# Antibody recognition of the IIB subunit of a PTS ascorbate transporter

## The chemical problem

The target was the IIB subunit of the PTS ascorbate transporter from Nocardiopsis gilva, part of a phosphate-relay system that couples sugar uptake to phosphorylation. The site set two unlike surfaces side by side: a helix face with a greasy centre and a polar rim, and a strand edge rich in acidic side chains and exposed backbone. A binder had to bury the first without leaving the polar groups of the second unsatisfied.

The binder was an antibody Fv. Nothing was measured at the bench: structures and outcomes alike were computed, each effect being judged by how a structure prediction model rated the interface. Residues are numbered sequentially along each chain, not by an antibody scheme.

Target sequence: MKILAVCGMGIGTSVILTTNISKAAHDLGLDAEIEVADIWTADGAAADADVVMTSGELAAELGDVGVPVAVIDDFLDADEVRARLAAAIGH

Starting design: VH: EVQLQQSGPELVQPGASVKISCKTSGYNITGLFTHWVKQSHGKSLEWIGGIIPSNGVSSYKQSFKDKATLTVDKSSSTAYMELNSLTSEDSAVYYCATNLFAYWGQGTLVTVSA VL: DILLTQSPAILSVSPGERVSFSCRASQSVNILLHWFQQRINGSPRLLIEYASRLASGIPSRFSGSGSGTDFTLTINSVESEDIADYYCQQIFGDEFTFGSGTKLEIK

This is the structural model for those sequences.
């Protein structure tokens, strides 16, 4: 499956979020490919994704992208990231 | 068992280029940064930049933008860094590292001889 | 650039002593600060992530504290294998930076 992380402009937020997504996918037994986009490229990237993972602020800015969107309140919270991913994919 | 295996030491002349490699095993690098870090003798670590294989997104420290070029070959799980127009100030050990810097390569010594 | 200032440059202690390393940031990095150990001829090794979270496989004698601009790495009881250079790193900004390092010597 393909997971799209939509992050702000800083490399640090994408490193944090993608690390926790990778851990969540492993813990859930998913064969996942992770991609990163910013808000400007996210619509195009979301067309090929199975799930989008992002903040509430960016989720609101994205609007409806045609795939499930997991909203993460704290990118540093690995347990939240796993729970939100699981819910978004129907686990 | 994440491992990052770097290419061997390089002795090069000023003005030349060098390309060093970092092969990753036990770790899916597709959507995650591979970072490069410079360490000159007796000095601290400097982040050079990072690259994501899946979409080619790269980020560079501004001072390295014209010095380093990062590429990746997904099929071999190998990241590359090319350093151009070498001077003695480029003599250092260069490391690759994983997304959150939890795993590092063994380092590649680059020596630019006069 | 976010400047990280480590002090002192060299710590010299006896086995079994408690030692603390200081890292100060030129602006707030929240808790987005990591600590690394580098032994002679070795690669950097992640000790502490996010200011205070012990990395996988790291002995419990290591701990980290702080937030904002002022951070501390502590070794509760120094062992001979702890002879190394220690670096802090921030991942808050648009470019990652490392501190200048503190060398730990055993008397």
């Amino acid at each position: 499956m393909k997971i799209l992380a939509v992050c702000g402009m800083g490399i640090g937020t994408s490193v944090i979020l993608t690390t926790n997504i990778s851990k969540a996918a492993h813990d859930l037994g998913l064969d996942a490919e992770i991609e990163v986009a910013d808000i400007w490229t996210a619509d195009g990237a979301a067309a090929d994704a199975d799930v989008v993972m992002t903040s509430g602020e960016l989720a609101a800015e994205l609007g409806d992208v045609g795939v499930p969107v997991a909203v993460i309140d704290d990118f540093l919270d690995a347990d939240e990231v796993r729970a939100r991913l699981a819910a978004a994919i129907g686990h | 068992e994440v491992q990052l295996q770097q290419s061997g030491p390089e002795l090069v002349q000023p003005g030349a280029s060098v390309k060093i490699s970092c092969k990753t095993s036990g770790y899916n690098i597709t959507g995650l940064f591979t970072h490069w870090v410079k360490q000159s003798h007796g000095k601290s670590l400097e982040w050079i930049g990072g690259i994501i294989p899946s979409n080619g997104v790269s980020s560079y420290k501004q001072s390295f933008k014209d010095k380093a070029t990062l590429t990746v070959d997904k099929s071999s799980s190998t990241a590359y860094m090319e350093l151009n127009s070498l001077t003695s100030e480029d003599s250092a050990v260069y490391y690759c590292a994983t997304n959150l810097f939890a795993y590092w390569g063994q380092g590649t010594l680059v020596t630019v001889s006069a | 650039d976010i400047l990280l200032t480590q002090s002192p440059a060299i710590l010299s202690v006896s086995p079994g002593e408690r030692v603390s390393f200081s890292c100060r940031a030129s602006q707030s990095v929240n808790i987005l600060l990591h600590w690394f150990q580098q032994r002679i001829n070795g690669s950097p090794r992640l000790l502490i992530e996010y200011a205070s979270r012990l990395a996988s496989g790291i002995p419990s004698r290591f701990s980290g504290s702080g937030s904002g601009t002022d951070f501390t790495l502590t070794i509760n009881s120094v062992e001979s294998e702890d002879i190394a250079d220690y670096y802090c790193q921030q991942i808050f900004g648009d470019e990652f930076t490392f501190g200048s390092g503190t060398k730990l010597e055993i008397k």

On the target, Ile11, Val15 and Ile16 formed the greasy centre of the helix, with Thr18, Thr19, Ser22, Lys23 and His26 further along it. The strand ran from Asp31 to Val36, and Leu76 stood on a nearby loop. In the starting model, heavy-chain Phe33 and Leu100 and light-chain Ile91 and Phe96 covered the helix, light-chain Ile31, Leu32 and Tyr50 reached Leu76, and heavy-chain Gly31, Ile52 and Asn55 met the strand. This design was the first current lead.

## 1. Heavy-chain Asn55Lys + Leu100Tyr

In silico, the double variant's affinity declined relative to the current lead, which was retained. Asn55, in CDR-H2, had hydrogen-bonded through its side chain to the backbone of target Val36, while Leu100, in CDR-H3, had nestled against Val15 and Thr19. The model could not place either new side chain reliably, so the loss cannot be divided between them. Tyrosine's extra bulk and polarity may have suited Leu100's greasy contact poorly.

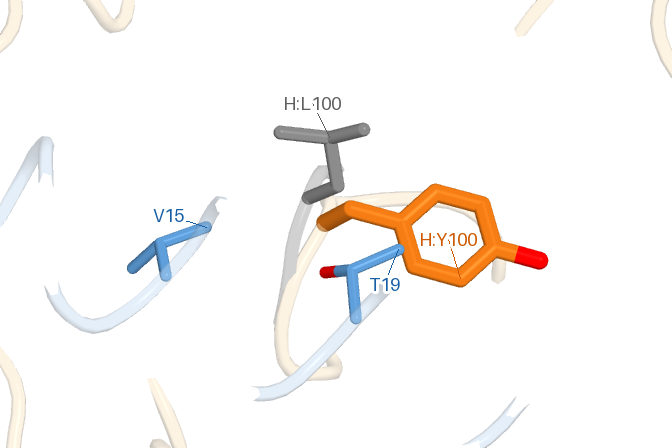
Heavy-chain Leu100Tyr near target Val15 and Thr19, with the old side chain in gray, the new one in orange and the target's residues in blue. In every panel, a dashed line is a polar contact in that particular model; the text counts only contacts that most of the models share.

## 2. Heavy-chain Phe33Ile + light-chain Ile91Val + Gly93Tyr

Relative to the current lead, this triple edit made the predicted interaction with the target much weaker, and it was dropped. Phe33, in CDR-H1, had covered Ile11 and Val15; light-chain Ile91, in CDR-L3, had covered Ile16; its neighbour Gly93 had only grazed Ile11 and Gly12. None of the replacements settled into a trustworthy position. Two edits trimmed greasy side chains and one added a bulky ring, and the round could not say which mattered most.

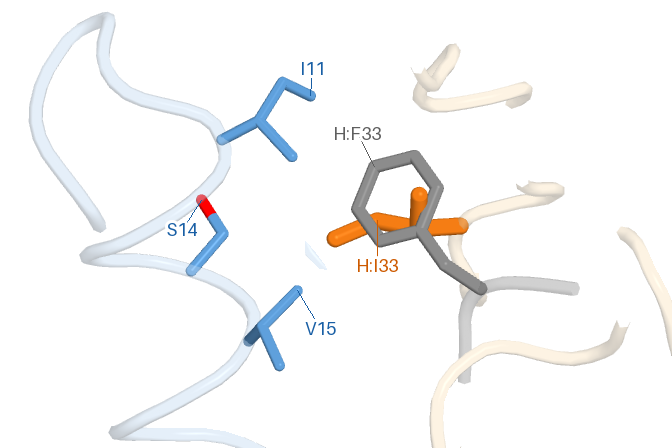
Heavy-chain Phe33Ile near target Ile11, Ser14 and Val15.

## 3. Heavy-chain Asn55Leu + light-chain Ile91Asp

The double variant was a clear drop, predicted to bind the target much worse, so the current lead stood. Leucine cannot make the side-chain hydrogen bond that Asn55 had offered the Val36 backbone. Aspartate, for its part, put a charge where Ile91 had met greasy Ile16. Either change could plausibly have hurt, but the new contacts were too uncertain to read.

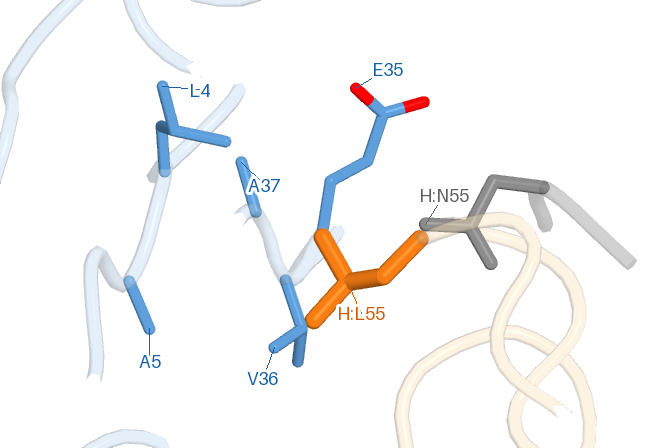
Heavy-chain Asn55Leu, laid onto the earlier design's pose, near target Leu4, Ala5, Glu35, Val36 and Ala37.

## 4. Heavy-chain Ile52Leu

Following Ile52Leu, the binder–target complex showed improved predicted binding, and the edit was carried forward. Ile52, in CDR-H2, had touched only Val36 on the strand; Leu52 reached both Glu35 and Val36. Nearby, Ser54 gained contact with Glu33 and a side-chain hydrogen bond to the Ile34 backbone, and Asn55 met Glu35. The backbone pairing of Gly31 with Ile34 was lost, as was Leu32's contact with Thr18. Because this edit stood alone, the gain was its own; the differently shaped side chain probably let the loop sit better on the strand.

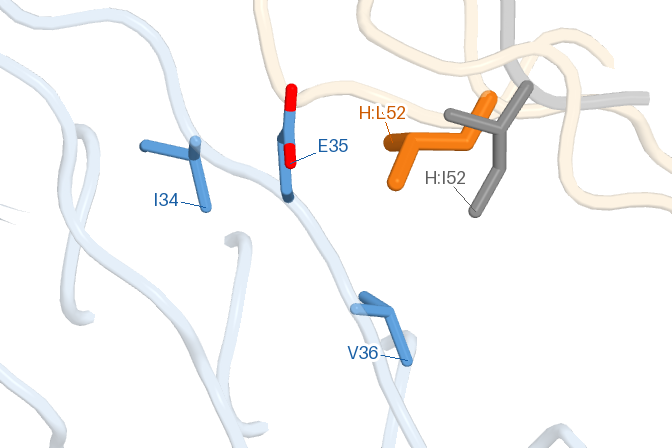
Heavy-chain Ile52Leu near target Ile34, Glu35 and Val36.

## 5. Heavy-chain Thr30Trp + light-chain Tyr50Val

Thr30Trp with light-chain Tyr50Val, when compared with the current lead, produced much looser predicted binding and was not kept. Thr30, in CDR-H1, had skimmed Ala32, Glu33 and Ile34; Trp30 skimmed Ile34 alone, despite its size. Light-chain Tyr50, in CDR-L2, had covered Leu76, and the smaller valine held no lasting contact there. The lost cover over Leu76 offered a likely reason, though the edits were never separated.

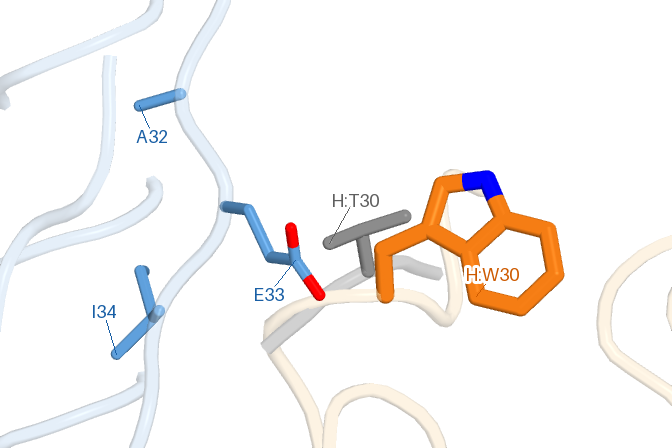
Heavy-chain Thr30Trp near target Ala32, Glu33 and Ile34.

## 6. Heavy-chain Phe33Tyr + Leu52Ile + light-chain Ile31Lys

Were this triple edit adopted, the target would be held more weakly, by the model's reckoning; the current lead remained. Tyr33 still covered Ile11 and Val15 but no longer Ser14. Restoring Ile52 gave up the contact with Glu35, and the contacts of Ser54 with Glu33 and Asn55 with Glu35 went too. In CDR-L1, light-chain Lys31 lost Ile31's hold on Leu76, as might be expected when a charge replaces a greasy side chain beside a greasy partner. The three contributions could not be separated.

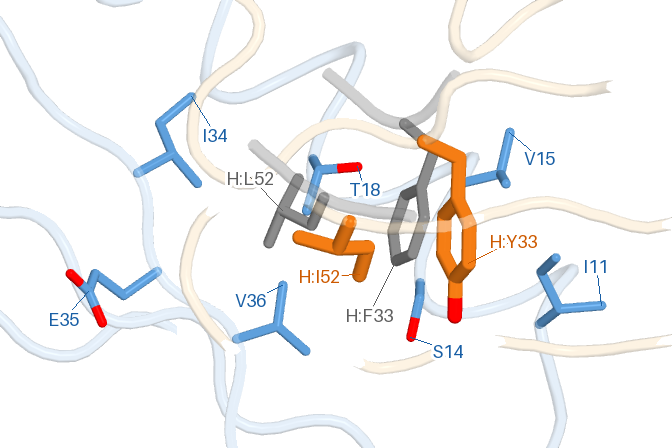
Heavy-chain Phe33Tyr and Leu52Ile near target Ile11, Ser14, Val15, Thr18, Ile34, Glu35 and Val36.

## 7. Heavy-chain Asn55Arg

In silico, the Asn55Arg variant's affinity declined relative to the current lead, and asparagine was kept. Asn55 had touched Glu35 and hydrogen-bonded to the Val36 backbone. Arg55 kept the first contact and added a salt bridge with Glu35, but gave up the hydrogen bond. Ser54 moved from Glu33 to Glu35, and light-chain Phe96 lost Val15. Here a matched charge apparently did not repay what was disturbed around it.

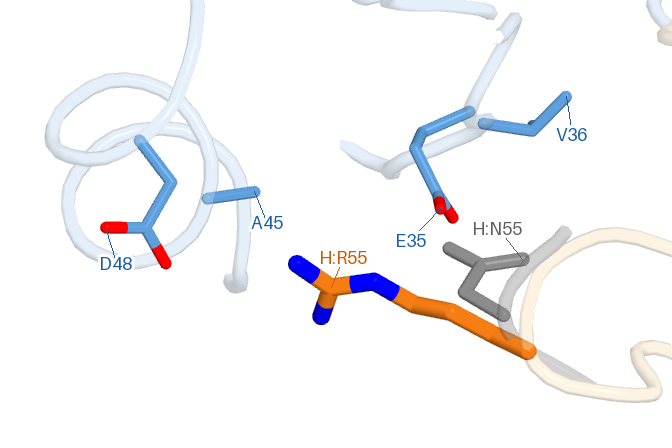
Heavy-chain Asn55Arg near target Glu35, Val36, Ala45 and Asp48.

## 8. Heavy-chain Phe33Asn + Leu52Tyr

Relative to the current lead, the pair made the predicted interaction much weaker, and neither edit survived. Phe33 had covered Ile11, Ser14 and Val15, and Leu52 had covered Glu35 and Val36. Neither replacement was placed with confidence. One edit swapped a greasy ring for a small polar group and the other a compact side chain for a bulky ring; the blame could lie with either.

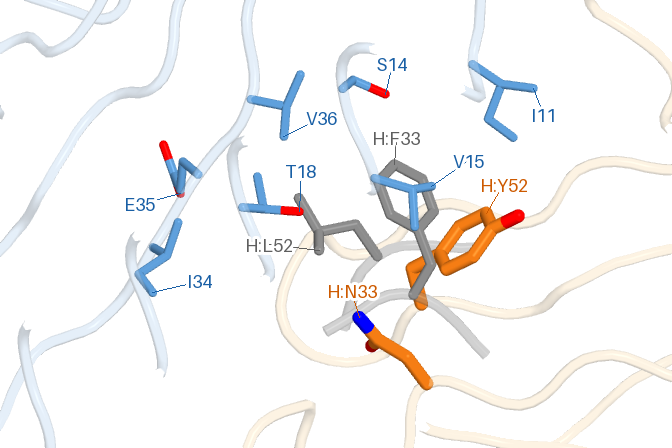
Heavy-chain Phe33Asn and Leu52Tyr near target Ile11, Ser14, Val15, Thr18, Ile34, Glu35 and Val36.

## 9. Heavy-chain Asn55Ile + light-chain Asp94Ala

The pair was another drop, predicted to bind the target much worse, and the current lead was unchanged. Isoleucine at 55 could not replace the side-chain hydrogen bond to the Val36 backbone. In CDR-L3, light-chain Asp94 had lain against Gly10, a contact that alanine, being smaller, may have lost. The model fixed neither new side chain, so their shares stayed unknown.

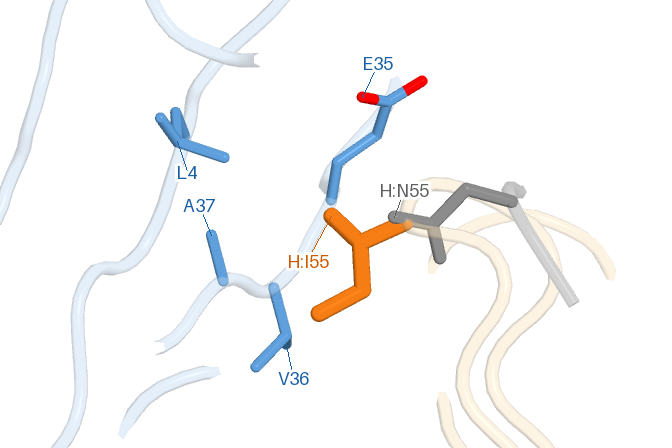
Heavy-chain Asn55Ile, laid onto the earlier design's pose, near target Leu4, Glu35, Val36 and Ala37.

## 10. Heavy-chain Phe33Trp + Asn99Leu

Following this double edit, the complex showed improved predicted binding, and both changes entered the current lead. Trp33 kept Ile11 and Val15 and added a hydrogen bond to Thr18. Asn99, in CDR-H3, had hydrogen-bonded to Thr18, Thr19 and the Val15 backbone; Leu99 gave all that up and lay against Lys23. Elsewhere, Tyr27 met His26, Gly31 made a backbone hydrogen bond to Ser22, and His35 reached Val15. These new contacts may have outweighed the lost ones, but the credit belonged to the pair.

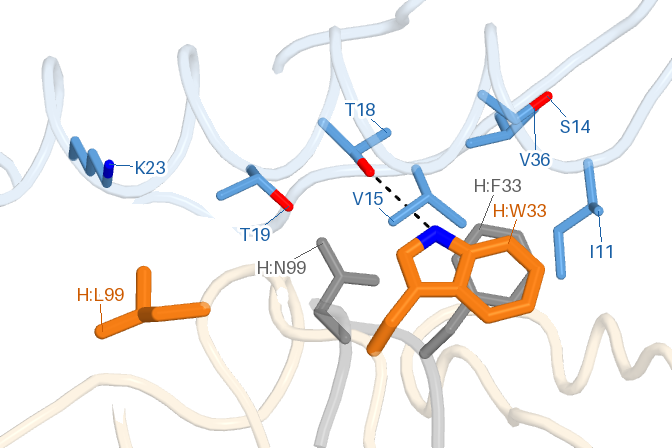
Heavy-chain Phe33Trp and Asn99Leu near target Ile11, Ser14, Val15, Thr18, Thr19, Lys23 and Val36.

## 11. Heavy-chain Thr30Ser + Pro53Gly + light-chain Phe92His

This triple edit, when compared with the current lead, produced tighter predicted binding and was carried forward whole. The contacts did not explain why. Ser30 skimmed Ile34 much as Thr30 had, and positions 53 and light-chain 92 touched nothing lasting before or after. Leu52 even lost its firm contact with Val36, and Asn55 lost both Glu35 and its hydrogen bond to the Val36 backbone.

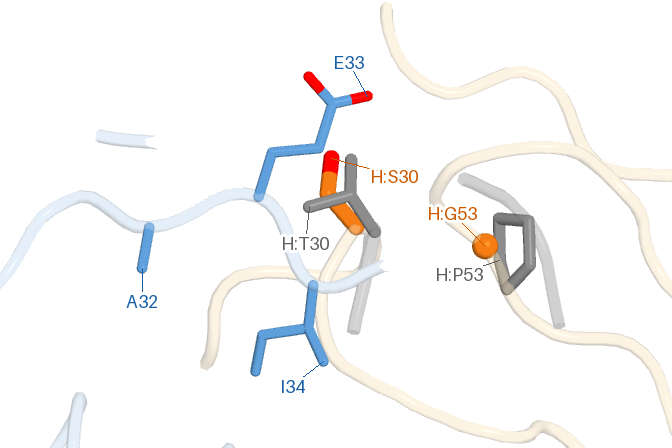
Heavy-chain Thr30Ser and Pro53Gly near target Ala32, Glu33 and Ile34.

## 12. Heavy-chain Gly26Asp + Leu52Phe + light-chain Asp94Trp

Should these three edits be adopted, the target would be held more weakly, according to the prediction, so they were set aside. Phe52 covered Thr18, Ile34, Glu35 and Val36, where Leu52 had only skimmed the strand, and light-chain Trp94 covered Met9 and Gly10. Asp26 merely grazed His26, as Gly26 had. Against these gains, framework Lys74 lost its salt bridge with Glu33. More contact surface evidently did not guarantee a better prediction.

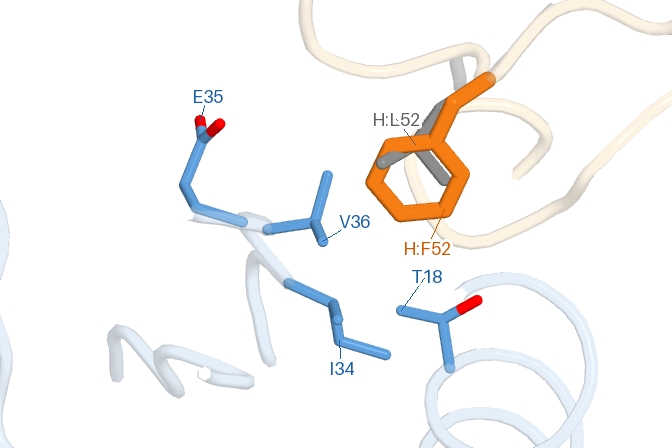
Heavy-chain Leu52Phe near target Thr18, Ile34, Glu35 and Val36.

## 13. Heavy-chain Leu32Lys

In silico, the Leu32Lys variant's affinity declined sharply relative to the current lead, which was kept. Leu32, in CDR-H1, had only brushed Ser22, and Lys32 formed a hydrogen bond to it. Yet Tyr27 lost His26, Gly31 lost its backbone hydrogen bond to Ser22, and His35 lost Val15. With one edit in play, the fault was lysine's: the charged side chain probably upset the loop more than its new bond repaid.

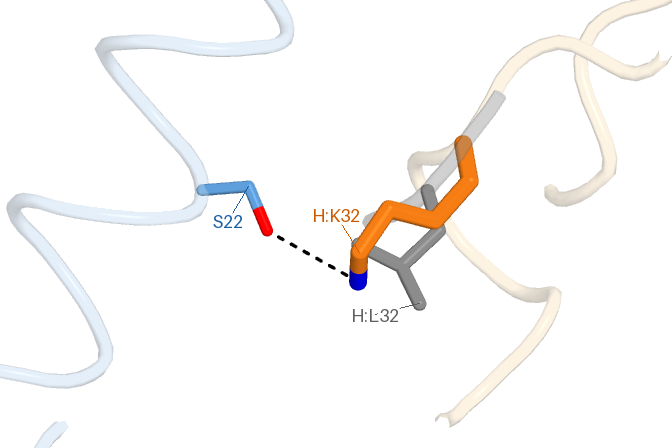
Heavy-chain Leu32Lys near target Ser22.

## 14. Heavy-chain Trp33Gln + Thr34Ile

Relative to the current lead, the pair made the predicted interaction stronger, and both edits were adopted. Trp33 had covered Ile11 and Val15 and hydrogen-bonded to Thr18, whereas Gln33 only grazed Val15 and Thr18. Position 34 had no lasting target contact with either residue. The visible gain lay at Ser30, which now met Glu33, hydrogen-bonded through its side chain to the Ala32 backbone and paired backbone to backbone with Ile34. Better strand contact may have compensated for the lost ring, though neither edit was tested alone.

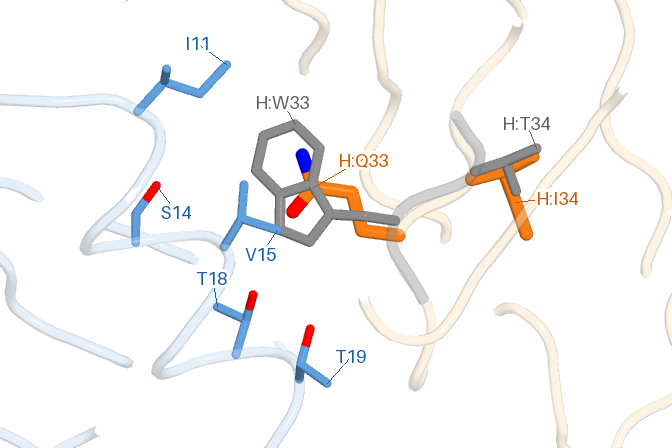
Heavy-chain Trp33Gln and Thr34Ile near target Ile11, Ser14, Val15, Thr18 and Thr19.

## 15. Heavy-chain Leu100Phe

The Leu100Phe variant was a drop, predicted to bind the target worse, and leucine stayed. Phe100 touched the same Val15, Ile16 and Thr19 as Leu100. The losses lay elsewhere: the backbone pairing of Gly31 with Ala32, light-chain Ile31's contact with Leu76 and light-chain Ile91's with Ile16. The larger ring probably forced small shifts around it.

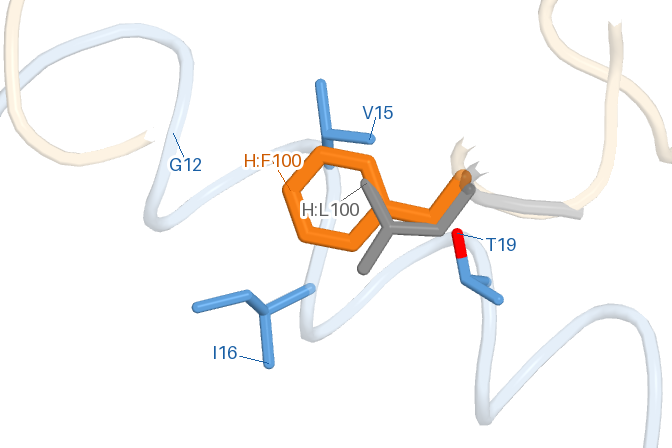
Heavy-chain Leu100Phe near target Gly12, Val15, Ile16 and Thr19.

## The final design

The lead left standing was the design from round 14, predicted to bind far better than the start. It carried heavy-chain Thr30Ser, Phe33Gln, Thr34Ile, Ile52Leu, Pro53Gly and Asn99Leu, with light-chain Phe92His.

Final design: VH: EVQLQQSGPELVQPGASVKISCKTSGYNISGLQIHWVKQSHGKSLEWIGGILGSNGVSSYKQSFKDKATLTVDKSSSTAYMELNSLTSEDSAVYYCATLLFAYWGQGTLVTVSA VL: DILLTQSPAILSVSPGERVSFSCRASQSVNILLHWFQQRINGSPRLLIEYASRLASGIPSRFSGSGSGTDFTLTINSVESEDIADYYCQQIHGDEFTFGSGTKLEIK

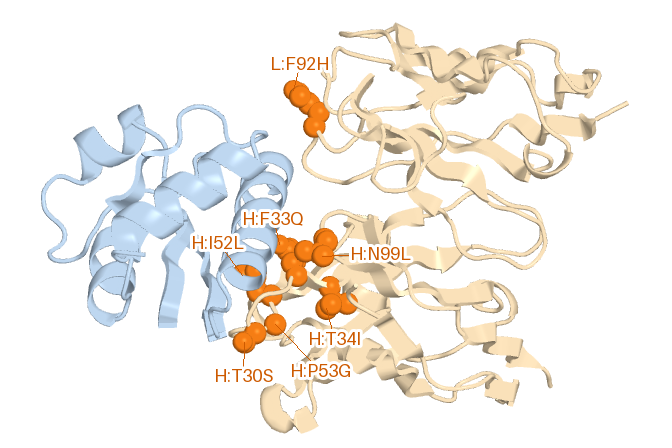
The whole final complex, with the target in pale blue, the binder in pale orange and the side chains that differ from the start as orange spheres.

## What this target wants from a binder

The predictions favored a compact, greasy core against the helix. Heavy-chain Leu100 lay at its heart: phenylalanine alone weakened the prediction, and tyrosine did so in company. Light-chain Ile91 and Phe96 completed the cover, while light-chain Ile31, Leu32 and Tyr50 held Leu76 and Ile16. Edits at light-chain 31, 50 and 91 all accompanied losses, but never alone, so keeping those residues is prudent rather than proven.

Along the strand, the predictions favored small polar groups and backbone pairing, supplied in the final model by heavy-chain Ser30, Gly31 and Ser54, with Lys74 bridging to Glu33. Leucine suited position 52 better than isoleucine; tyrosine and phenylalanine there appeared only in losing combinations. Asparagine at 55 outlasted lysine, leucine, arginine and isoleucine, though only arginine was tested alone, and the hydrogen bond to Val36 was absent from the final model.

Position 33 gave no simple rule, since tryptophan and then glutamine each arrived in a winning pair. Leucine at 99 likewise came with a partner. What the predictions most clearly advised against was a lysine at heavy-chain 32, extra bulk at 100, and the assumption that a new salt bridge or a larger contact must pay for the neighbours it disturbs.